Biochemist: What are the two sequences?

Structural biologist: The target is a thioesterase from Bacteroidota, possibly just one domain of it: MNTESVYIHKVRVRYAECDKMGFVHHSNWALYFEEARTEQMRAKGITYKDMEDNGLIMPVKSMNIDFKRAGRYDDLLSIEIWIEGIPEIRCTFMYKTYNQHGELLNTASMVMFYARKSDLRPIKIPSIISEKYGF

The starting binder is a nanobody: QVQLVETGGGLVQAGGSLRLSCATSGFDFSFFDMGWYRQAPGKERELVASITHSGRPKYADSVKGRFTISRDNAKNTISLEMNSLKPDDTAVYYCNIVALVDDDPDNWGQGTQVTVSS

Structure prediction before any mutation:
């Protein structure tokens, strides 16, 4: 893993994101990962909104999450995100989430593909995007 | 609706020159890398020149030094200046984004015929 390609996103777990047992409900992890991905791209100089405004969308093909430990109300999460390999038609995002004590809470992967918004046609990653990530 | 209109083809003698033009609409042209492709009878469509969103060109070995691709993002057009034409350059020429992953006919324009006589 190239440490220069890893982005770290911070999230403070809110009360509303937890179930009755005080654990982060599994559905909220997808939202945290979306936020991490969006902010990673923003840090590279282009927003997801800008991509959509220019006619590029990234549908999700699949997502996998492997839970190790529960997240809890008021945890300060560190979500590491990076891209595995060199994307062409698909882009695989990898995630590791740690709490404020450095304990690994989960690992995840999300396979997305690039599509032209106007006709929903799958396309290869445009160079304007791959350049932002250093490919 | 995406539209791609190629023009500028014709019949020329070997050694001659042509300039192709492609007018595009229906997508955010300046966001995408663009290319000129060609398809000779009985052959698959091949990329002969491409140009990035920022204007950096690349060429197939068969056309390097003879063809020049350019783009005008203000007019949503790309062009291909073809010099020192050879009979092997005879084909229908098409423009499109470089990112395409299939040959769906609905994604291509009519093309423009280039015929190089010996």
């Amino acid at each position: 893993m190239n440490t220069e390609s890893v982005y770290i996103h911070k999230v403070r777990v809110r009360y509303a994101e937890c179930d009755k047992m005080g654990f982060v409900h599994h559905s909220n992890w997808a939202l945290y990962f979306e936020e991490a991905r969006t902010e990673q791209m923003r840090a590279k100089g282009i927003t997801y909104k800008d991509m959509e405004d220019n006619g590029l969308i990234m549908p999700v093909k699949s997502m996998n999450i492997d839970f190790k430990r529960a997240g809890r109300y008021d945890d300060l999460l560190s979500i590491e995100i990076w891209i595995e390999g060199i994307p062409e038609i698909r882009c695989t995002f990898m995630y590791k989430t740690y709490n404020q004590h450095g304990e690994l809470l989960n690992t995840a992967s999300m396979v997305m593909f690039y599509a032209r918004k106007s006709d929903l046609r799958p396309i290869k990653i445009p160079s304007i995007i791959s350049e932002k990530y250093g490919f | 609706q995406v539209q791609l209109v190629e023009t500028g083809g014709g019949l020329v003698q070997a050694g001659g020159s042509l300039r192709l033009s492609c007018a595009t609409s229906g997508f955010d042209f300046s966001f995408f890398d663009m290319g000129w492709y060609r398809q000779a009878p009985g052959k698959e469509r091949e990329l002969v020149a491409s140009i990035t969103h920022s204007g950096r060109p690349k060429y197939a070995d068969s056309v390097k030094g003879r063809f020049t691709i350019s783009r005008d993002n203000a007019k949503n057009t790309i062009s291909l200046e073809m010099n020192s034409l050879k009979p092997d350059d005879t084909a229908v020429y098409y423009c499109n984004i470089v990112a395409l992953v299939d040959d769906d006919p609905d994604n291509w324009g009519q093309g423009t015929q280039v015929t190089v006589s010996s």

Biochemist: Where does it sit?

Structural biologist: Its CDR1 meets target residues N54 and L56 and the stretch from P126 to I129, while CDR2 reaches the helix carrying I128 and E131. CDR3 lies along the target loop from R121 to K124, beside I89. Numbering runs sequentially along each chain, without an antibody scheme. Both the complexes and the binding outcomes are computed, not measured. Each step edits the template, meaning the best design so far.

Biochemist: What happens with V101→E and D102→N in CDR3?

Structural biologist: Binder V101 packs against target I89, P122, I123 and K124, and D102 forms a salt bridge with target R121. The variant is predicted to bind more weakly. It has no reliable pose, so its contacts are unknown. A charge on a largely nonpolar patch could hurt, as could losing the charge facing R121, and this step cannot separate them.

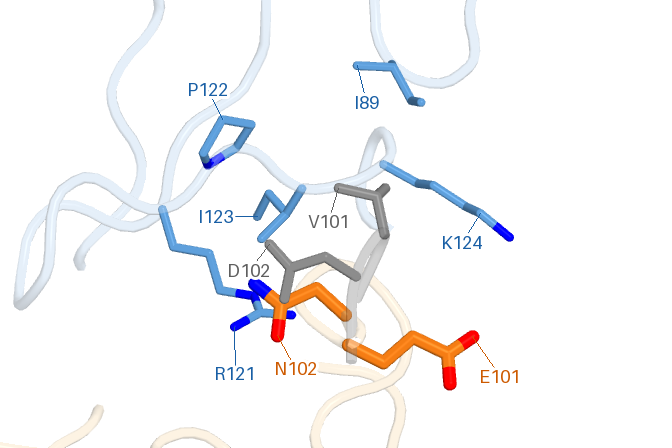
V101→E and D102→N are overlaid on the template's pose near target I89 and R121 to K124, with old side chains gray, new ones orange and target residues blue. In every panel, a dashed line is a polar contact in that particular model; some don't hold up in repeat predictions, and the text doesn't count them.

Biochemist: And V101→W alone?

Structural biologist: This replaces the small valine lying against target I89 and P122 to K124 with a large ring system. Predicted binding is weaker, and the placement is uncertain. Tryptophan is still hydrophobic, so I suspect the patch needs a compact shape as well.

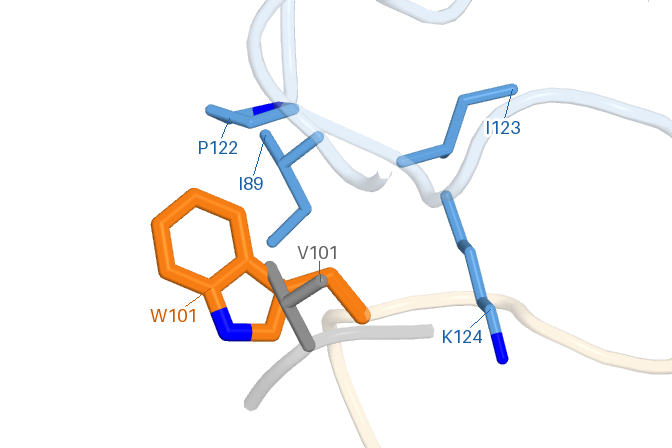
V101→W is shown with target I89, P122, I123 and K124.

Biochemist: What about S30→G in CDR1?

Structural biologist: The serine has no lasting contact with the target. Predicted binding is about the same, so the template stays. Glycine makes no steady contact either, which suggests this side chain contributes little.

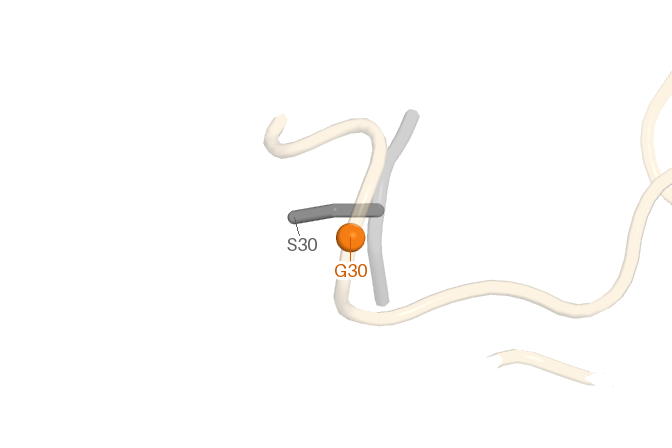
S30→G is shown with no target residue near enough to draw.

Biochemist: How does L100→I in CDR3 fare?

Structural biologist: The leucine only grazes target R116 and K124. Predicted binding hardly changes, and leucine is kept. Isoleucine brushes target P122. Elsewhere, binder V2 gains packing on R116 and D33 a hydrogen bond to the S127 backbone, while V101 loses I123. Those shifts may cancel.

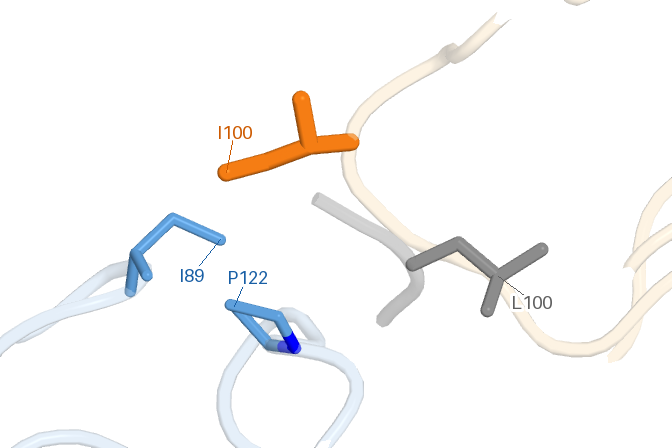
L100→I is shown near target I89 and P122, with the old binder overlaid on the new pose.

Biochemist: What if D28→Y comes with V101→Y?

Structural biologist: D28, in CDR1, rests against target N54, and V101 occupies the patch by I89. The pair is predicted to bind more weakly, with no dependable pose. A ring at 101 may crowd the patch, as I inferred for tryptophan, but either tyrosine could be responsible.

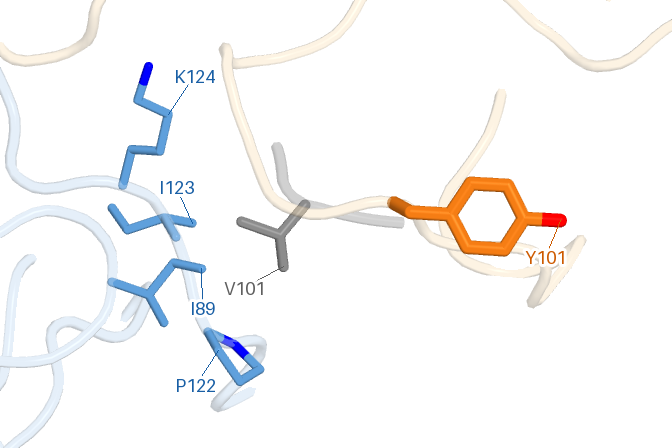
V101→Y is shown with target I89, P122, I123 and K124.

Biochemist: And F32→S with D102→Y?

Structural biologist: F32, in CDR1, packs on target P126, and D102 pairs with R121. Predicted binding is weaker, and the complex cannot be modeled with confidence. Serine offers proline little nonpolar surface and tyrosine cannot form a salt bridge, so both are plausible causes.

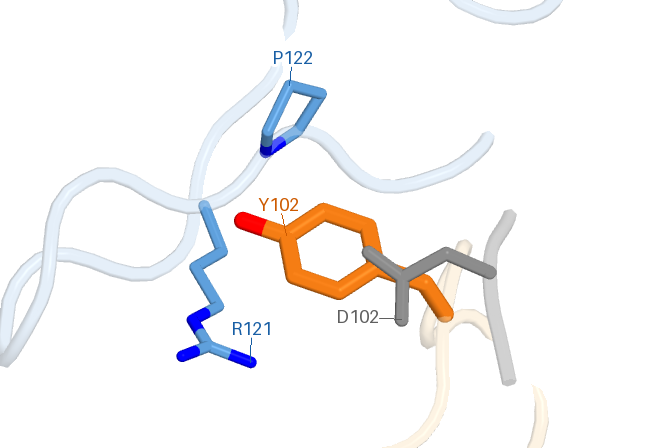
D102→Y is shown beside target R121 and P122.

Biochemist: What does T52→S do in CDR2?

Structural biologist: The threonine makes only a glancing contact with target S127. The variant is predicted to bind about as tightly and is not adopted. Serine has no steady contact, so the missing methyl group seems to matter little.

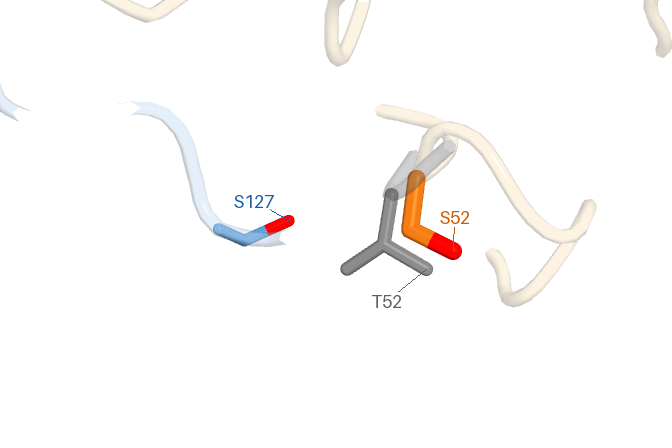
T52→S is shown next to target S127.

Biochemist: What about D102→T by itself?

Structural biologist: It removes the aspartate that pairs with target R121. Predicted binding is weaker. No trustworthy pose emerges, but this time the loss belongs to one position. Threonine can hydrogen bond yet carries no charge, so I infer that the arginine favors an acidic partner.

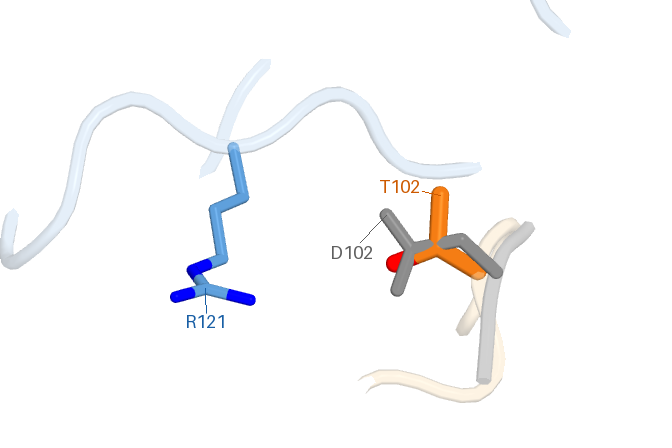
D102→T is shown with target R121.

Biochemist: How about D33→N with D104→Y?

Structural biologist: D33, in CDR1, hydrogen bonds to target S127, while D104, in CDR3, just reaches R121. This variant is predicted to bind more weakly, and its pose is unresolved. Asparagine is generally a poorer hydrogen bond acceptor than aspartate, and tyrosine removes a negative charge near the arginine. Either might account for it.

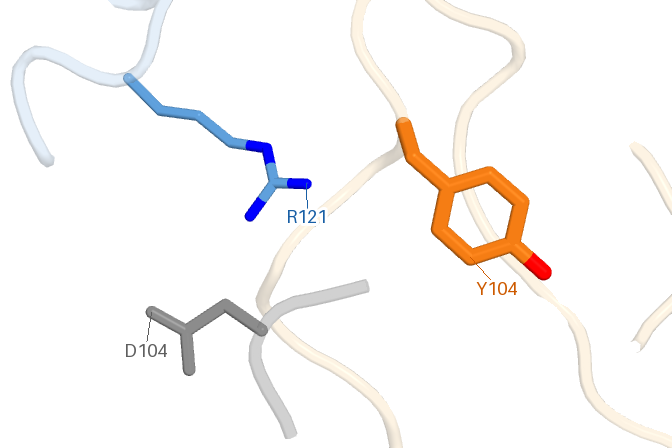
D104→Y is shown near target R121, with the variant overlaid on the template's pose.

Biochemist: And D28→F with P57→A?

Structural biologist: D28 lies against target N54, and P57, in CDR2, has no consistent target contact. Predicted binding stays roughly level, so neither edit is carried forward. Phenylalanine also packs on N54, and alanine makes no steady contact. Position 28 apparently has room for a ring and can do without its charge.

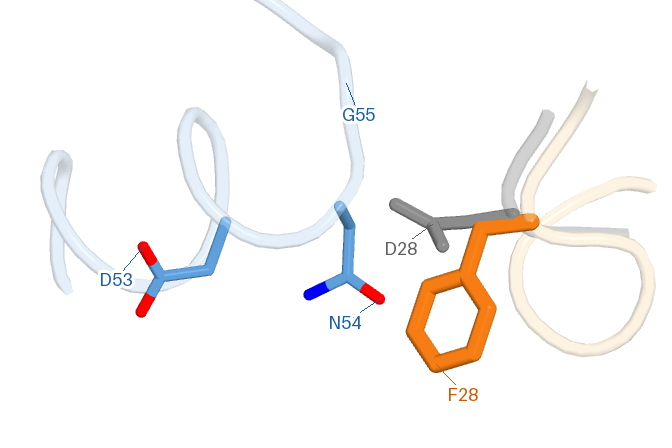
D28→F is shown with target D53, N54 and G55.

Biochemist: What comes of H53→Y in CDR2?

Structural biologist: The histidine packs on target I128 and hydrogen bonds to E131. There is no appreciable change in predicted binding, and histidine stays. Tyrosine preserves both interactions and adds packing on S127 and E131. Either polar ring seems able to do the job, and the extra contact brings no evident gain.

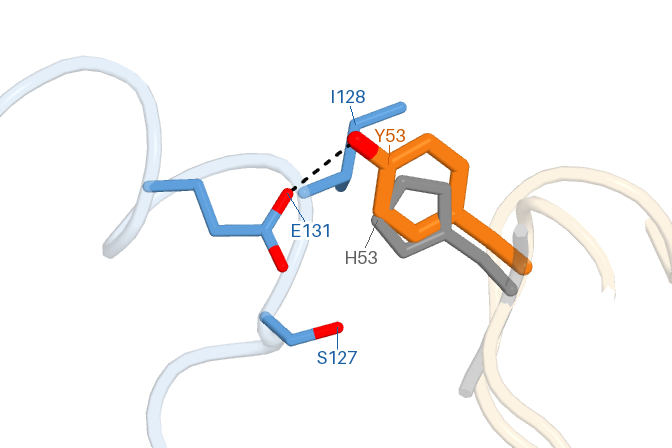
H53→Y is shown with target S127, I128 and E131.

Biochemist: What about D33→Y with D103→E?

Structural biologist: D33 supplies the hydrogen bond to target S127, whereas D103, in CDR3, has no stable target contact. Predicted binding is weaker, without a credible pose. I suspect the bulky tyrosine more than the conservative glutamate, though the pairing leaves that open.

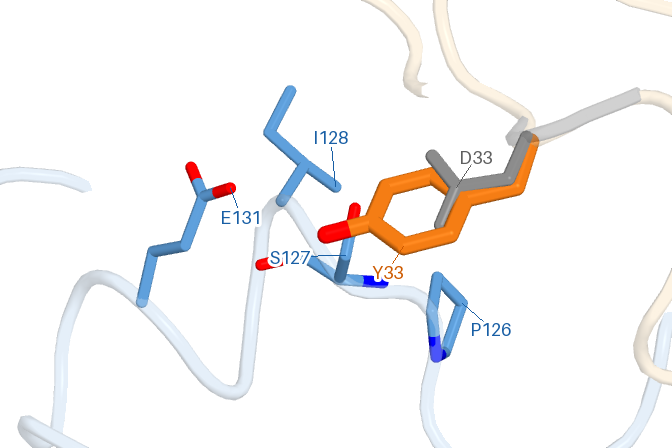
D33→Y is overlaid on the template's pose beside target P126, S127, I128 and E131.

Biochemist: And G26→I with D33→T, both in CDR1?

Structural biologist: G26 makes no regular contact with the target, and D33 bonds to S127. The design is predicted to bind more weakly, and its placement is unclear. Every replacement of D33 has accompanied a loss, which points toward the aspartate, but always alongside another edit. Here, replacing a glycine could also strain the loop.

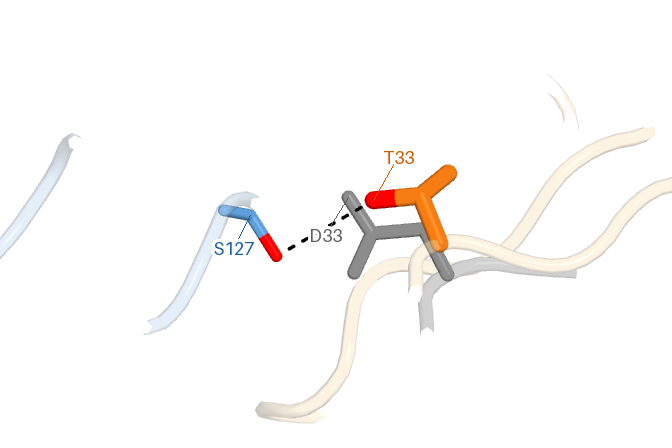
D33→T is shown with target S127.

Biochemist: What happens with D28→N and A99→G?

Structural biologist: D28 packs on target N54. A99, in CDR3, packs on target I123 and K124 and shares a backbone hydrogen bond with K124. The variant is predicted to bind much more tightly and becomes the template. N28 adds a hydrogen bond to N54, while G99 gives up the packing but keeps the backbone bond. Binder D33 now packs on S127 and also bonds to its backbone, although F31 loses P126 and V101 loses K124.

The amide may suit N54 better, and dropping the methyl may let CDR3 settle against the target loop. Neither edit can take the credit alone.

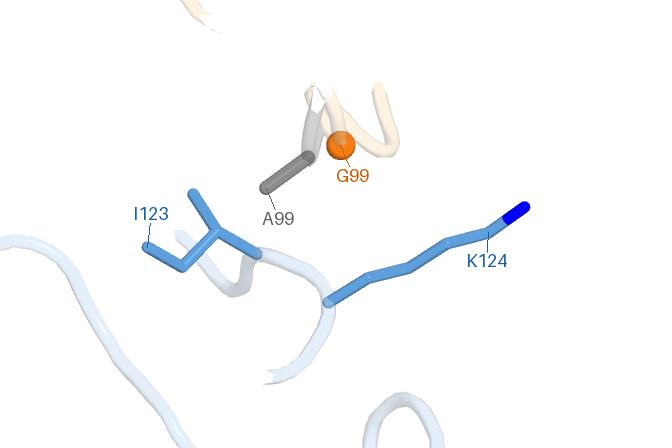
A99→G is shown with target I123 and K124.

Biochemist: From that template, what do N28→Y and L100→A do?

Structural biologist: N28 packs on target N54 and hydrogen bonds to it, while L100 lightly touches target R116 and I123. Predicted binding is much weaker, so both edits are dropped. Tyrosine keeps the packing without the hydrogen bond, and alanine has no steady contact. New packing of binder V2 on R116 and N107 on R121 does not make up for it. The lost bond may matter, or leucine may help shape CDR3. Since phenylalanine was tolerated at 28 earlier, bulk alone is a doubtful explanation.

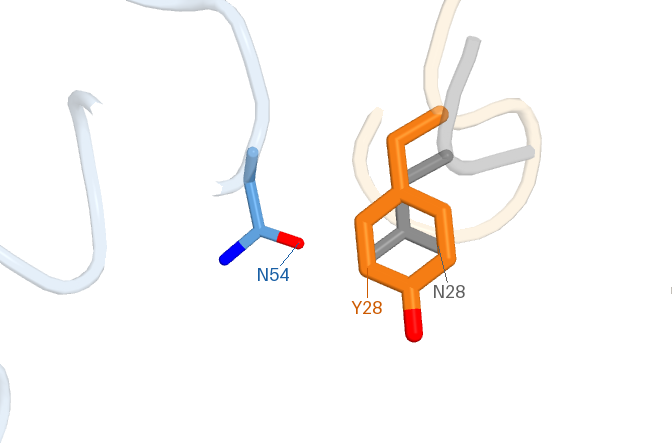
N28→Y is shown next to target N54.

Biochemist: What about F32→L?

Structural biologist: The phenylalanine packs against target P126. With leucine, the binder is predicted to bind more weakly, so F32 stays. Leucine loses P126 and only skims I123. Binder F31 trades I129 for I46, and N107 gains packing and a hydrogen bond with R121. Aromatic faces pack well against proline, and a branched aliphatic side chain probably cannot supply the same fit.

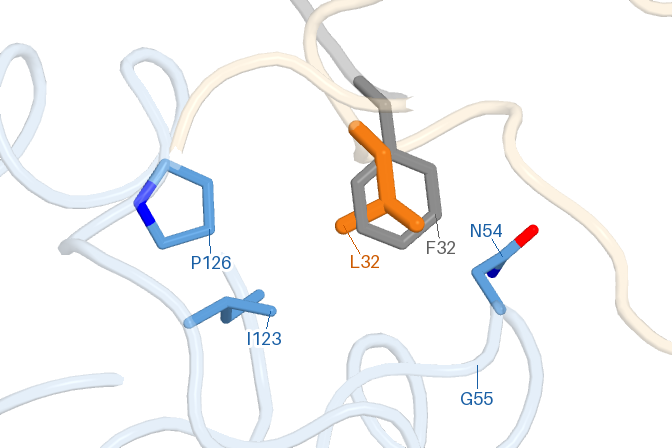
F32→L is shown with target N54, G55, I123 and P126.

Biochemist: And N28→S?

Structural biologist: The asparagine both touches target N54 and hydrogen bonds to it. Predicted binding is stronger, and this becomes the template. Serine makes the same kinds of contact, so those do not explain the gain. Its shorter side chain may form the bond with less loss of flexibility.

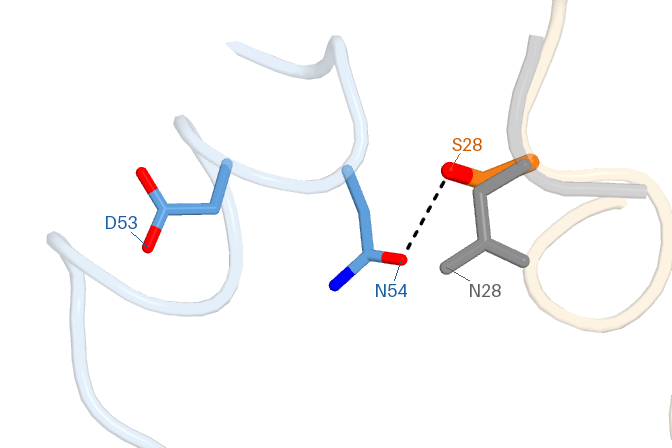
N28→S is shown with target D53 and N54.

Biochemist: Which design comes out best overall?

Structural biologist: The one carrying D28→S and A99→G: QVQLVETGGGLVQAGGSLRLSCATSGFSFSFFDMGWYRQAPGKERELVASITHSGRPKYADSVKGRFTISRDNAKNTISLEMNSLKPDDTAVYYCNIVGLVDDDPDNWGQGTQVTVSS

It is predicted to bind much more tightly than the starting nanobody, with moderate confidence in the modeled interface.

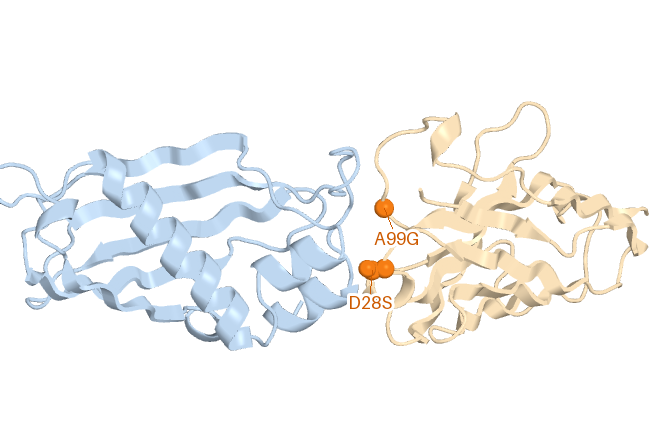
The whole final complex is shown with the target pale blue, the binder pale orange and side chains that differ from the start as orange spheres.

Biochemist: So what does this target want from a binder?

Structural biologist: In CDR1, the predictions favor a small, neutral hydrogen bonding residue at 28 facing target N54, and an aromatic ring at 32 against P126 and I123. Binder F31 covers target M51, N54, L56, I128 and I129, though it was never varied. Aspartate at 33 bonds to both the side chain and backbone of S127 and looks worth keeping. In CDR2, histidine or tyrosine at 53 suits I128 and E131, and binder R56 also pairs with E131 in the final model.

In CDR3, they favor a backbone that hydrogen bonds to target K124 and P122, with glycine at 99, although that edit was never isolated. Leucine at 100 packs on R116 and R121, compact valine at 101 fits I89 and P122, and aspartates at 102 and 104 pair with R121, with clearer evidence for 102.

They argue against large rings at 101, a neutral residue at 102 and loss of the ring at 32. Less certainly, because those edits came in pairs, they also disfavor a charge at 101, replacing D33, tyrosine at 28 and trimming L100 to alanine.